A nanobody against bacterial nucleoside 2-deoxyribosyltransferase

The site on this bacterial nucleoside 2-deoxyribosyltransferase is chemically mixed. Small helical residues leave shallow patches, while aromatic, amide and acidic side chains stand nearby. A binder has to cover the nonpolar surface without stranding polar groups away from water. All structures and binding effects here are computed, and none is measured.

Target sequence: MKLYFAGPLFTTPERDWNAEVTAALRAAGHEVFLPQEQEPGQDGAGIFATDVGGIDWADGLVAIVDGADPDAGTCWEVGYTFGLKKWIVLVRTDMRALAGLAGDYNPMLSEAATIRIDVPAASTVQVIAMILGGLARIEAGSA

Starting nanobody sequence: DVQLQASGGGSVQAGGSLRLSCVASQNLSRFVVMGWYRQVPGSQRERVALIGIRYTSYAGSVEGRFTISRDNAKNSIYLQMNNLKPEDSAVYYCRALHDETYWGQGTQVTVSS

A model of the two together, with the target as the first chain:
């Protein structure tokens, strides 16, 4: 499937992790729009047009919603994808979801999701496996 | 293996019009966005206009004067350039984005005062 990868891309660990996940999704046969590959060298208007173009091109969206407040750009992209009636795979790996440390799932995100992957402190390999499983369920029409 | 063929450049007087065309070797639905960039010698390429499936964007310097459009049946995008100014003189490049960026050959636009 064609998918848009939404998530924070501000730090080296974030960009490296996003690239690792994207590489695994591409190896499984998915076409992935990864914003950090397309945004360098663009102004804000160029970034906006390119990323909107990515969501419009994609069949759906995979969103990383880690953090006390998920990235504002990611939240906007989830809302736009929902308005297009496309599937949304929501991913939370944030360990603060354990044992009452979790902030609430924002209902504007969790209720927009086709699939919610809430795997606090999961390894990258486990997260990739869960995302691929979710995409397979969507393709089969069982989500 | 995307090929882009740009055409329609030329010389015009200030206030004149030109229409640029770019033909892709693949269906436009394959691309995330397409667009036009321009370059003056000694400067970086600058965005002129982008077009996606449903969204268009223009550089502030050309907004209201230039119109980007697409024709999916002809695998083409166009740039209608009206009320041309000497500052619009540049080499214009067609761009397409899929898995990576693809560039067409430049077409020269020269606007005389």
């Amino acid at each position: 499937m064609k998918l848009y990868f939404a998530g924070p891309l501000f730090t080296t660990p974030e960009r490296d992790w996003n690239a690792e996940v994207t590489a695994a999704l591409r190896a499984a046969g998915h076409e992935v729009f990864l914003p950090q590959e397309q945004e360098p060298g663009q102004d804000g208007a160029g970034i906006f047009a390119t990323d909107v173009g990515g969501i419009d091109w994609a069949d759906g969206l995979v969103a990383i919603v880690d953090g006390a407040d998920p990235d504002a750009g990611t939240c906007w992209e989830v809302g736009y994808t929902f308005g297009l009636k496309k599937w949304i795979v929501l991913v939370r790996t944030d360990m603060r979801a354990l044992a009452g440390l979790a902030g609430d799932y924002n209902p504007m995100l969790s209720e927009a999701a086709t699939i919610r992957i809430d795997v606090p402190a999961a390894s990258t390999v486990q997260v990739i496996a869960m995302i691929l499983g979710g995409l397979a369920r969507i393709e089969a029409g069982s989500a | 293996d995307v090929q882009l063929q740009a055409s329609g450049g030329g010389s015009v007087q200030a206030g004149g019009s030109l229409r640029l065309s770019c033909v892709a070797s693949q269906n436009l639905s394959r691309f995330v966005v397409m667009g036009w960039y321009r370059q003056v010698p000694g400067s970086q390429r600058e965005r002129v206009a982008l077009i996606g499936i449903r969204y268009t964007s223009y550089a502030g310097s050309v907004e209201g004067r230039f119109t980007i459009s697409r024709d999916n049946a002809k695998n083409s995008i166009y740039l209608q350039m009206n009320n041309l100014k000497p500052e619009d003189s540049a080499v214009y490049y067609c761009r397409a984005l899929h898995d990576e960026t693809y560039w067409g050959q430049g077409t020269q636009v020269t606007v005389s005062s």

Numbering runs sequentially along each chain, not by an antibody convention. The starting design is the current lead until a variant outperforms it, and each variant is made from, and compared with, the lead at that point. Mutations are always in the binder.

The first variant combines Arg30 to Trp and Phe31 to Arg in CDR1 with Tyr55 to Leu in CDR2, and is predicted to perform far worse than the current lead. Position 30 loses its backbone hydrogen bond to target Trp57, and Arg31 lies against target Asp56 but near the like charge of target Lys86. Where Tyr55 covers target Phe48, Ala49 and Val52, leucine reaches only Phe48. The binder also shifts, pulling its Val32 off the target, and no single mutation can be blamed.

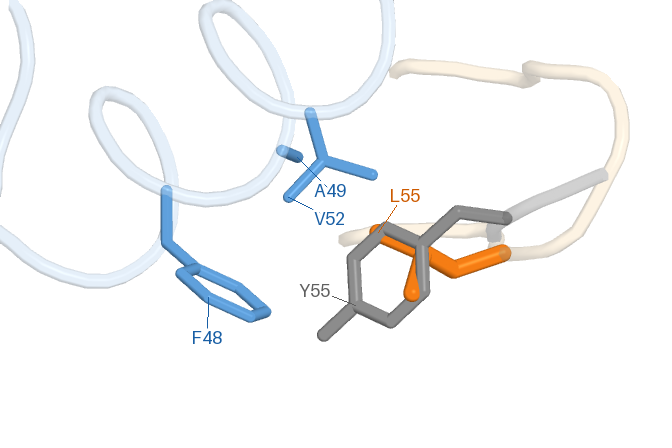
Tyr55 to Leu beside target Phe48, Ala49 and Val52, with the old side chain gray, the new one orange and target residues blue. Each close-up shows one of several predicted models, with close polar atoms joined by dashes; the text follows the consensus of the predictions, so the two can differ.

Arg54 to Ile, in CDR2, yields a much looser binder in the model. Arginine forms a salt bridge with target Asp56 and rests against target Leu84. Isoleucine keeps only the packing on Asp56, probably because it lacks both the charge and the reach.

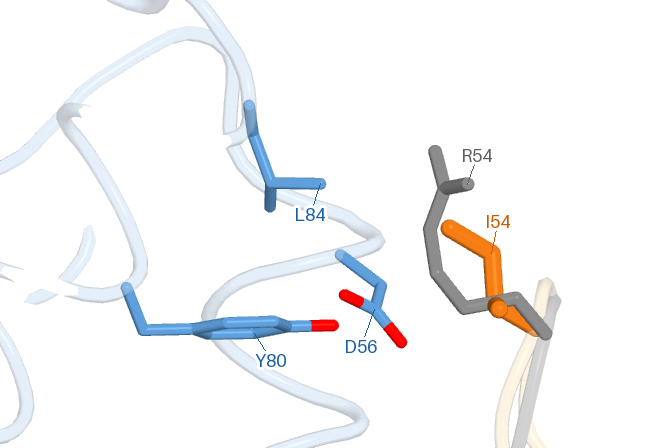
Arg54 to Ile near target Asp56, Tyr80 and Leu84.

Arg30 to Asn and Val33 to Asp in CDR1, with Glu100 to Ser in CDR3, probably make a worse binder, by prediction. Asn30 retains the backbone hydrogen bond to target Trp57, and position 100 has no lasting contact either way. Asp33 trades valine's light touch on target Ala49, Thr50 and Gly53 for a hydrogen bond to Thr50, while binder Leu50 leaves Ala49. A carboxylate may be costly on this largely nonpolar patch, though the mutation is not isolated.

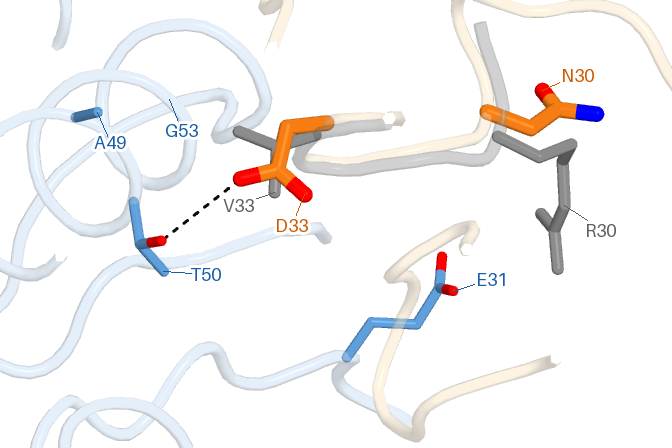
Val33 to Asp and Arg30 to Asn, with target Glu31, Ala49, Thr50 and Gly53.

Given Phe31 to Asp in CDR1 and Leu97 to Ala in CDR3, predicted binding drops sharply. In the lead, Phe31 grazes target Trp57 and Leu97 lies against target Gln38. Both mutations remove hydrophobic bulk, but the variant has no reliable bound arrangement from which to read a cause.

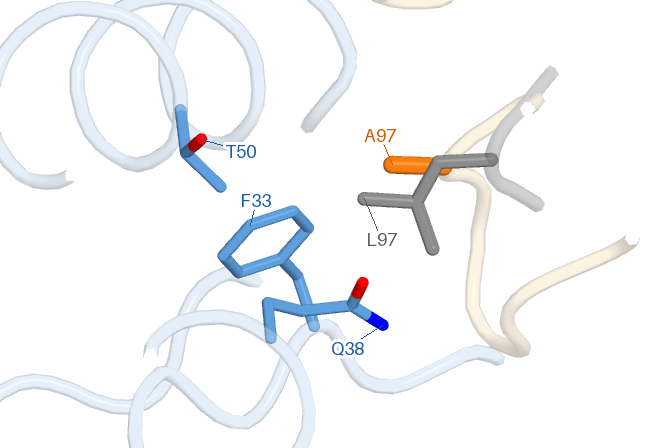
Leu97 to Ala near target Phe33, Gln38 and Thr50.

The CDR3 variant Thr101 to Ile is expected to perform worse than the current lead. Both side chains only brush target Gln38, so the contacts do not explain the decline.

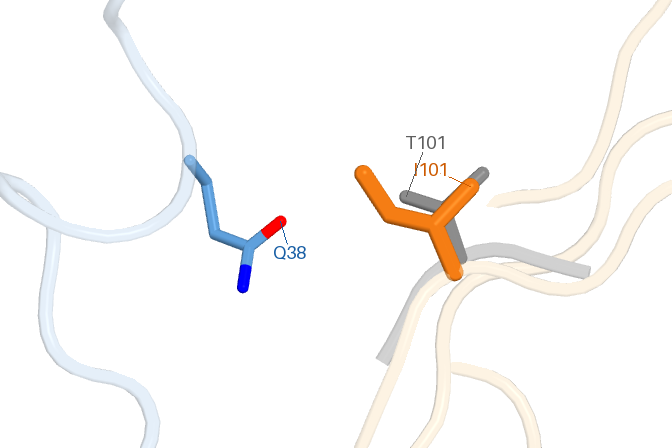
Thr101 to Ile beside target Gln38.

Ile53 to Met with Ser57 to Asn, both in CDR2, gives a looser predicted binder. Methionine lies against target Asp56 and Trp57 just as isoleucine does. Asn57 presses on target Ala49, which serine only skims, and binder Leu50 loses its hold there. The exchange may be a poor one, but the two mutations cannot be separated.

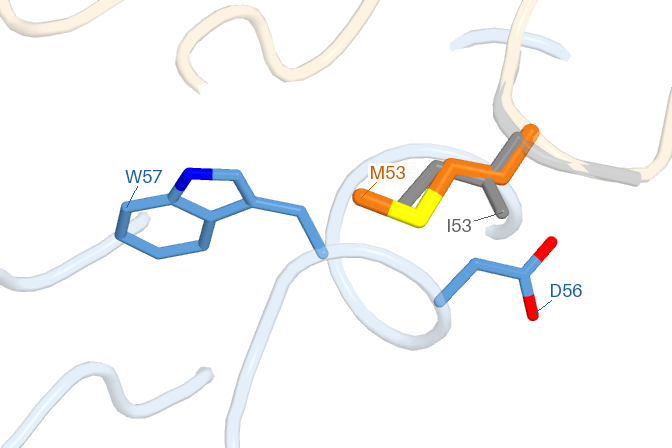
Ile53 to Met beside target Asp56 and Trp57.

For Arg54 to Lys, the prediction is a worse binder. Lysine stays against target Asp56 but lacks the salt bridge and the contact with target Leu84, and binder Leu50 again leaves target Ala49. The penalty is smaller than with isoleucine, suggesting that positive charge helps but that arginine's longer reach and broad guanidinium group also matter.

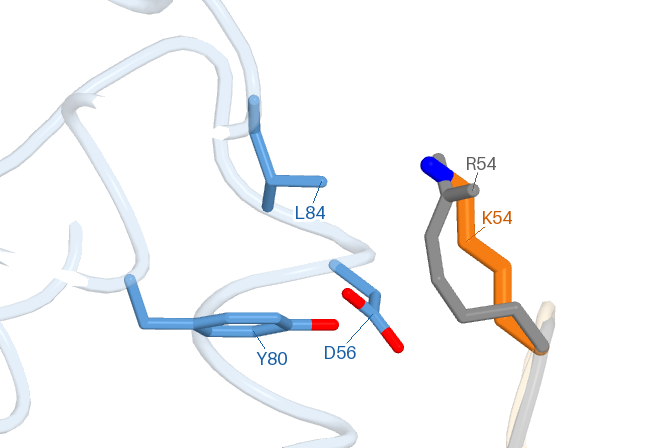
Arg54 to Lys near target Asp56, Tyr80 and Leu84.

With Val32 to Tyr in CDR1, computed binding rises. Valine contacts target Phe33, Gly53 and Trp57, whereas tyrosine spans Phe33, Gln38, Gly54 and Trp57. The larger ring plausibly fills the space beside the target's aromatic residues better. Nearby, binder Val33 settles on target Thr50 and binder His98 on Trp57. The gain comes even though binder Arg30 and Ile53 lose their Trp57 contacts and binder Asp99 approaches the like charge of target Glu37. This variant becomes the current lead.

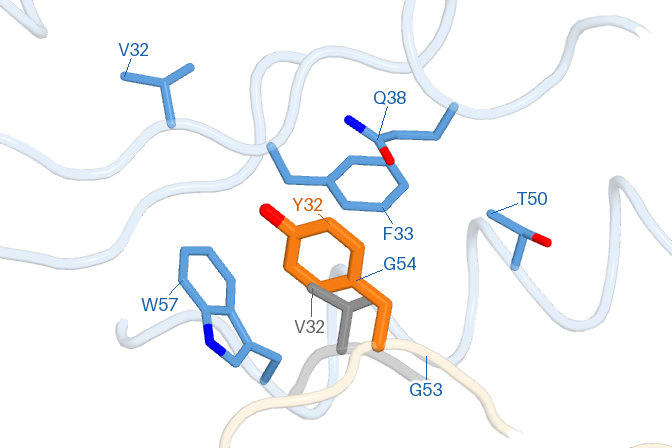
Binder Val32 to Tyr among target Phe33, Gln38, Gly53, Gly54 and Trp57.

A CDR3 variant with Arg95 to Lys, Leu97 to Phe and Asp99 to Ser performs worse than the current lead in the prediction. Lys95 gains a salt bridge to target Glu39, and Phe97 adds target Gln38 to leucine's contact with target Thr50. Ser99 removes the like charge near target Glu37 but gives up aspartate's hydrogen bonds to Gln38. Binder Tyr32 also loses Gln38, so the new phenyl ring may be competing with it.

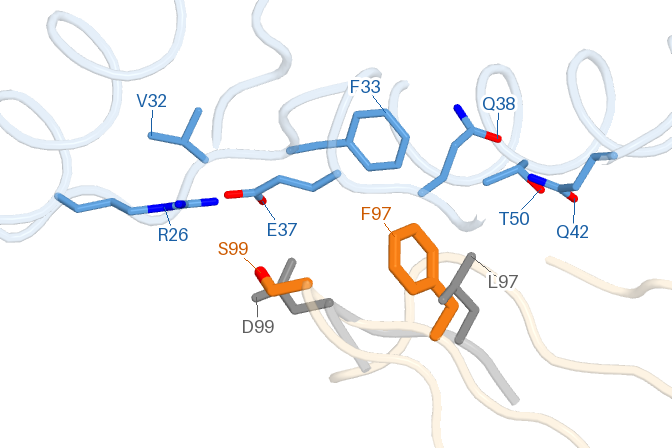
Leu97 to Phe and Asp99 to Ser, with target Glu37, Gln38 and Thr50.

Leu97 to Arg is predicted to yield a far looser binder. Arginine abandons leucine's packing on target Thr50 and hydrogen bonds to target Gln38 and the backbone of target Glu37. Binder His98 gains a hydrogen bond to target Glu31, while binder Asp99 loses its bonds to Gln38. The new polar contacts apparently do not repay the lost packing and the cost of drawing a charge out of water.

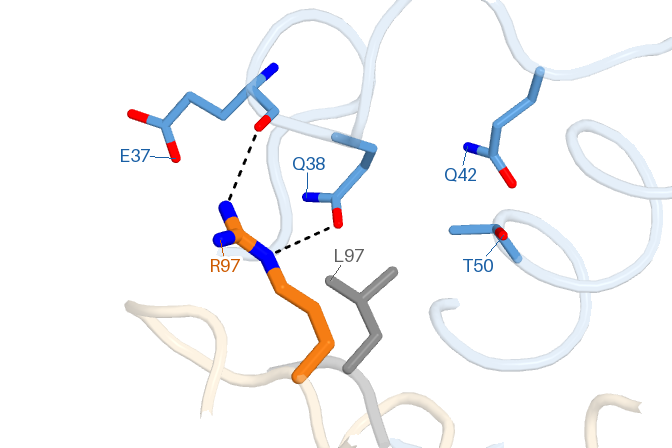
Leu97 to Arg near target Glu37, Gln38, Gln42 and Thr50.

Leu50 to Tyr, in CDR2, is likely a worse binder according to the model. The ring keeps the contact with target Ala49 and extends to target Gly46, but binder Arg47, in the framework, loses its salt bridge to target Asp43. That loss may outweigh the added coverage.

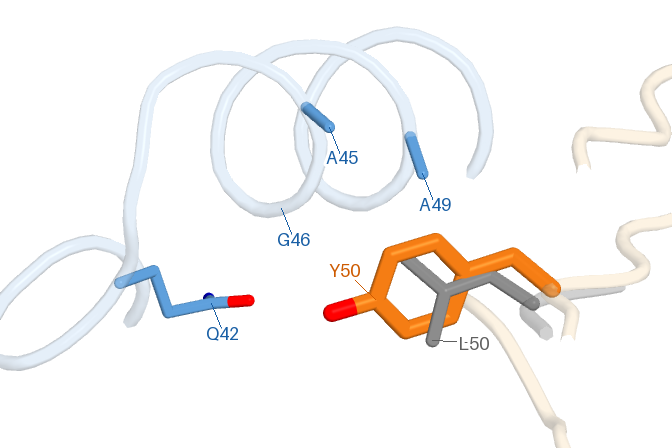
Leu50 to Tyr near target Gln42, Ala45, Gly46 and Ala49.

Given Ile53 to Ala in CDR2 and His98 to Gly in CDR3, predicted binding rises. Alanine only grazes target Asp56, where isoleucine sits firmly, and glycine gives up histidine's contact with target Trp57. Binder Asp99 loses both its hydrogen bonds to target Gln38 and its proximity to target Glu37. Relief of crowding or repulsion could be responsible, but the contacts do not settle this or single out either mutation. Both carry forward into the current lead.

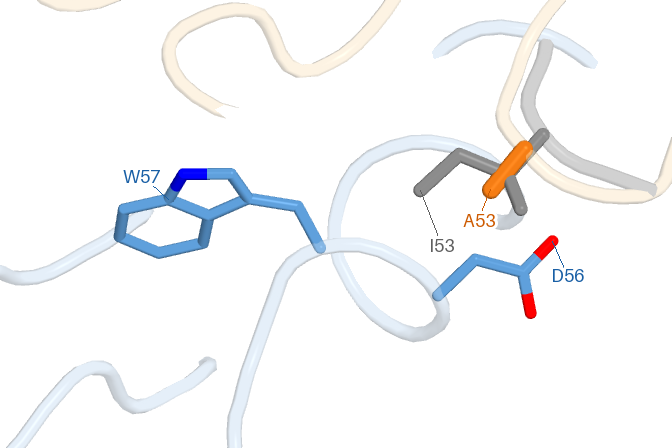
Ile53 to Ala beside target Asp56 and Trp57.

The variant pairing Phe31 to Ile with Leu50 to Ile is computed to perform far worse than the current lead. In the lead, Phe31 lightly touches target Trp57 and Leu50 rests on target Ala49. The variant cannot be placed on the target with confidence, so its contacts offer no explanation.

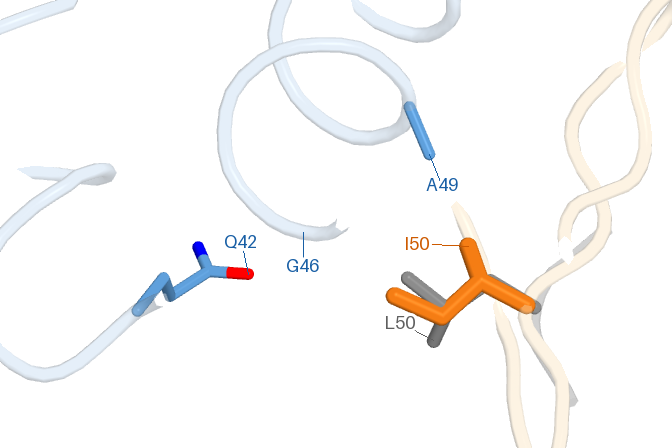
Leu50 to Ile near target Gln42, Gly46 and Ala49.

Leu50 to Phe yields a binder predicted to be about equivalent to the current lead, which stays. Both residues lie against target Ala49. The Arg47 salt bridge is not lost as it is with tyrosine, hinting that the hydroxyl, more than the ring, is the difficulty, although the two variants come from different leads.

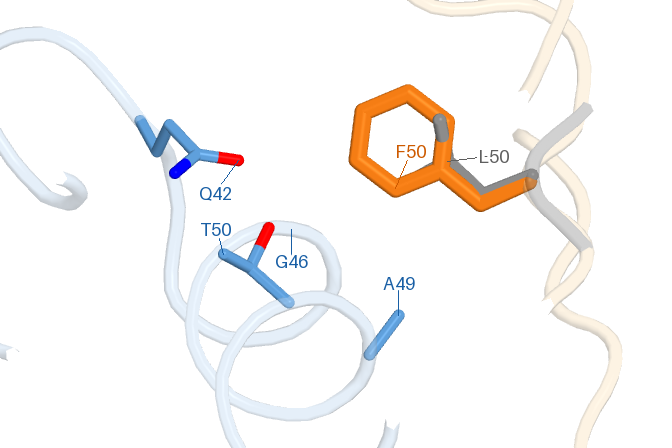
Leu50 to Phe near target Gln42, Gly46, Ala49 and Thr50.

Tyr32 to Ser reads as a much worse binder in the prediction. Serine still meets target Phe33 and Trp57 but loses target Gly54, and binder Arg54 comes away from target Leu84. A small polar side chain probably leaves much of the ring's space unfilled.

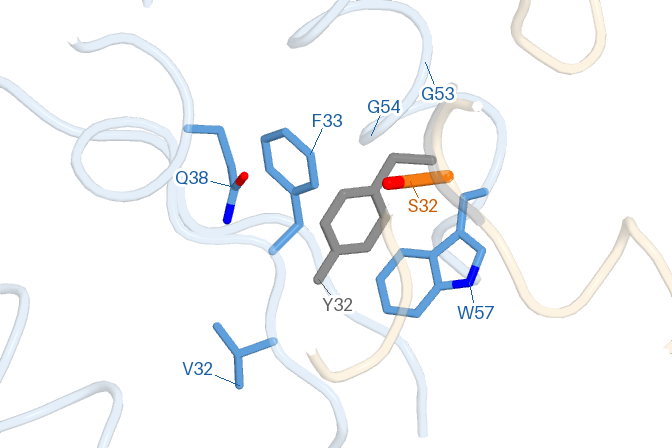
Tyr32 to Ser among target Phe33, Gln38, Gly54 and Trp57.

With Ser29 to Asp in CDR1, Leu50 to Ile in CDR2 and Asp99 to Ser in CDR3, modelled binding rises. Position 29 trades a backbone hydrogen bond to target Trp57 for glancing contact with that residue and target Lys2. Ile50 keeps the contact with target Ala49, and position 99 has no persistent partner before or after. Attraction between Asp29 and Lys2 is possible, but the contacts do not establish a cause. All three mutations enter the current lead. Since Ile50 is accepted here, suspicion for the earlier paired loss falls on Phe31 to Ile.

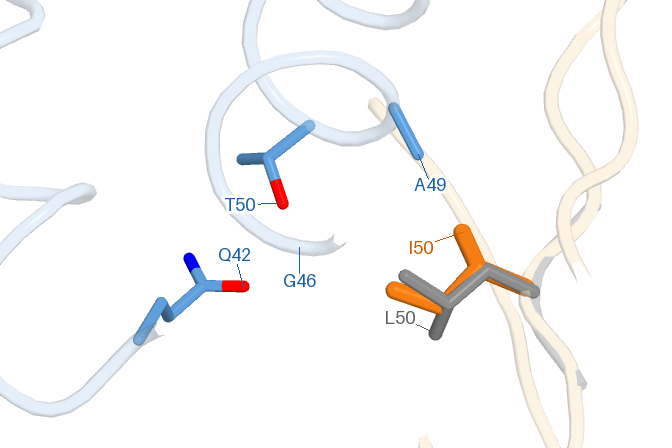
Leu50 to Ile with target Gln42, Gly46, Ala49 and Thr50.

The Tyr32 to Phe variant is predicted to perform on par with the current lead, and tyrosine is retained. Both rings contact target Phe33, Gln38 and Trp57, suggesting that the ring does the work and the hydroxyl adds little.

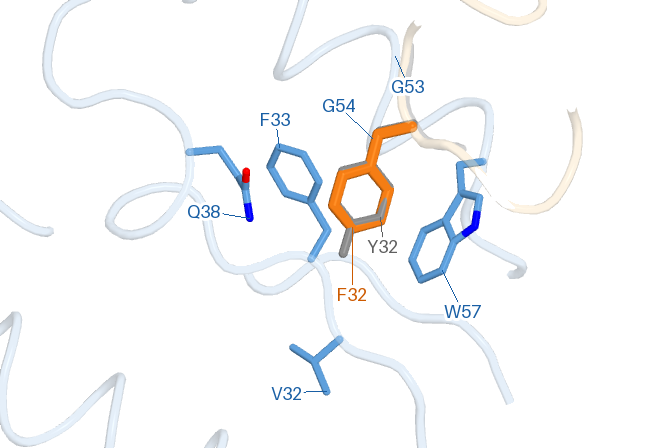
Tyr32 to Phe among target Phe33, Gln38, Gly54 and Trp57.

Val33 to Ala in CDR1 with Arg54 to Tyr in CDR2 yields a far looser computed binder. Alanine loses valine's faint contacts with target Ala49, Thr50 and Gly53. Tyr54 still touches target Asp56 and Leu84 and adds a backbone hydrogen bond to Asp56, but brings no positive charge to this acidic residue. That fits the other substitutions of Arg54, although Ala33 may share the blame.

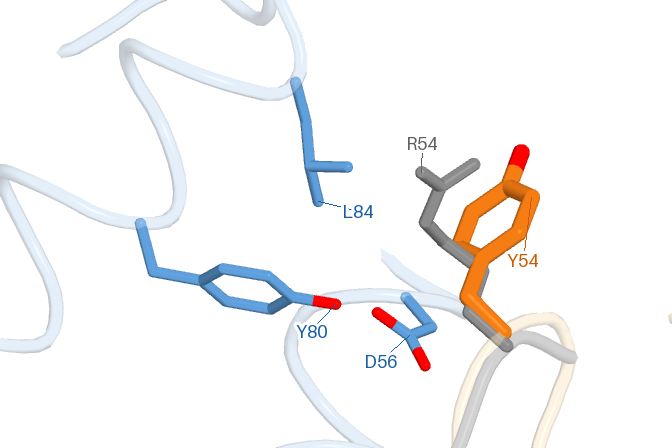
Arg54 to Tyr near target Asp56, Tyr80 and Leu84.

The best design overall carries Ser29 to Asp, Val32 to Tyr, Leu50 to Ile, Ile53 to Ala, His98 to Gly and Asp99 to Ser. It is predicted to bind far better than the starting design, with a confidently modelled interface.

Final nanobody sequence: DVQLQASGGGSVQAGGSLRLSCVASQNLDRFYVMGWYRQVPGSQRERVAIIGARYTSYAGSVEGRFTISRDNAKNSIYLQMNNLKPEDSAVYYCRALGSETYWGQGTQVTVSS

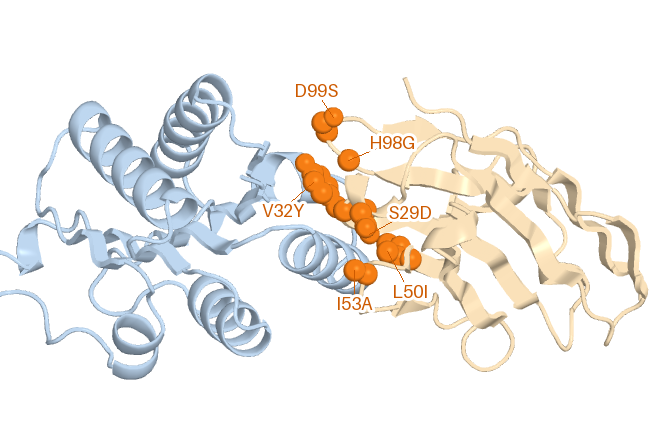
The final complex, with the target pale blue, the binder pale orange and side chains that differ from the start as orange spheres.

The predictions favor an aromatic ring, tyrosine or phenylalanine, at binder position 32, against target Phe33, Gln38 and Trp57. They favor arginine at binder position 54, beside target Asp56 and Leu84, where even lysine falls short. Binder Leu97 stays against target Gln38, and arginine is a poor replacement. Target Ala49 accepts a hydrophobic residue at binder position 50: leucine, phenylalanine or, in the final combination, isoleucine. The best design also keeps binder Tyr55 over target Phe48, Ala49 and Val52, and the salt bridge from binder Arg47 to target Asp43, though neither binder residue is mutated alone.

Small residues at binder positions 53 and 98 are favored as a pair. The predictions argue against a small residue at binder position 32 and tyrosine at 50, and for caution with binder Phe31, since every variant replacing it fares far worse, always alongside other mutations. An added hydrogen bond or salt bridge does not by itself improve predicted binding here, particularly when existing packing is lost in exchange.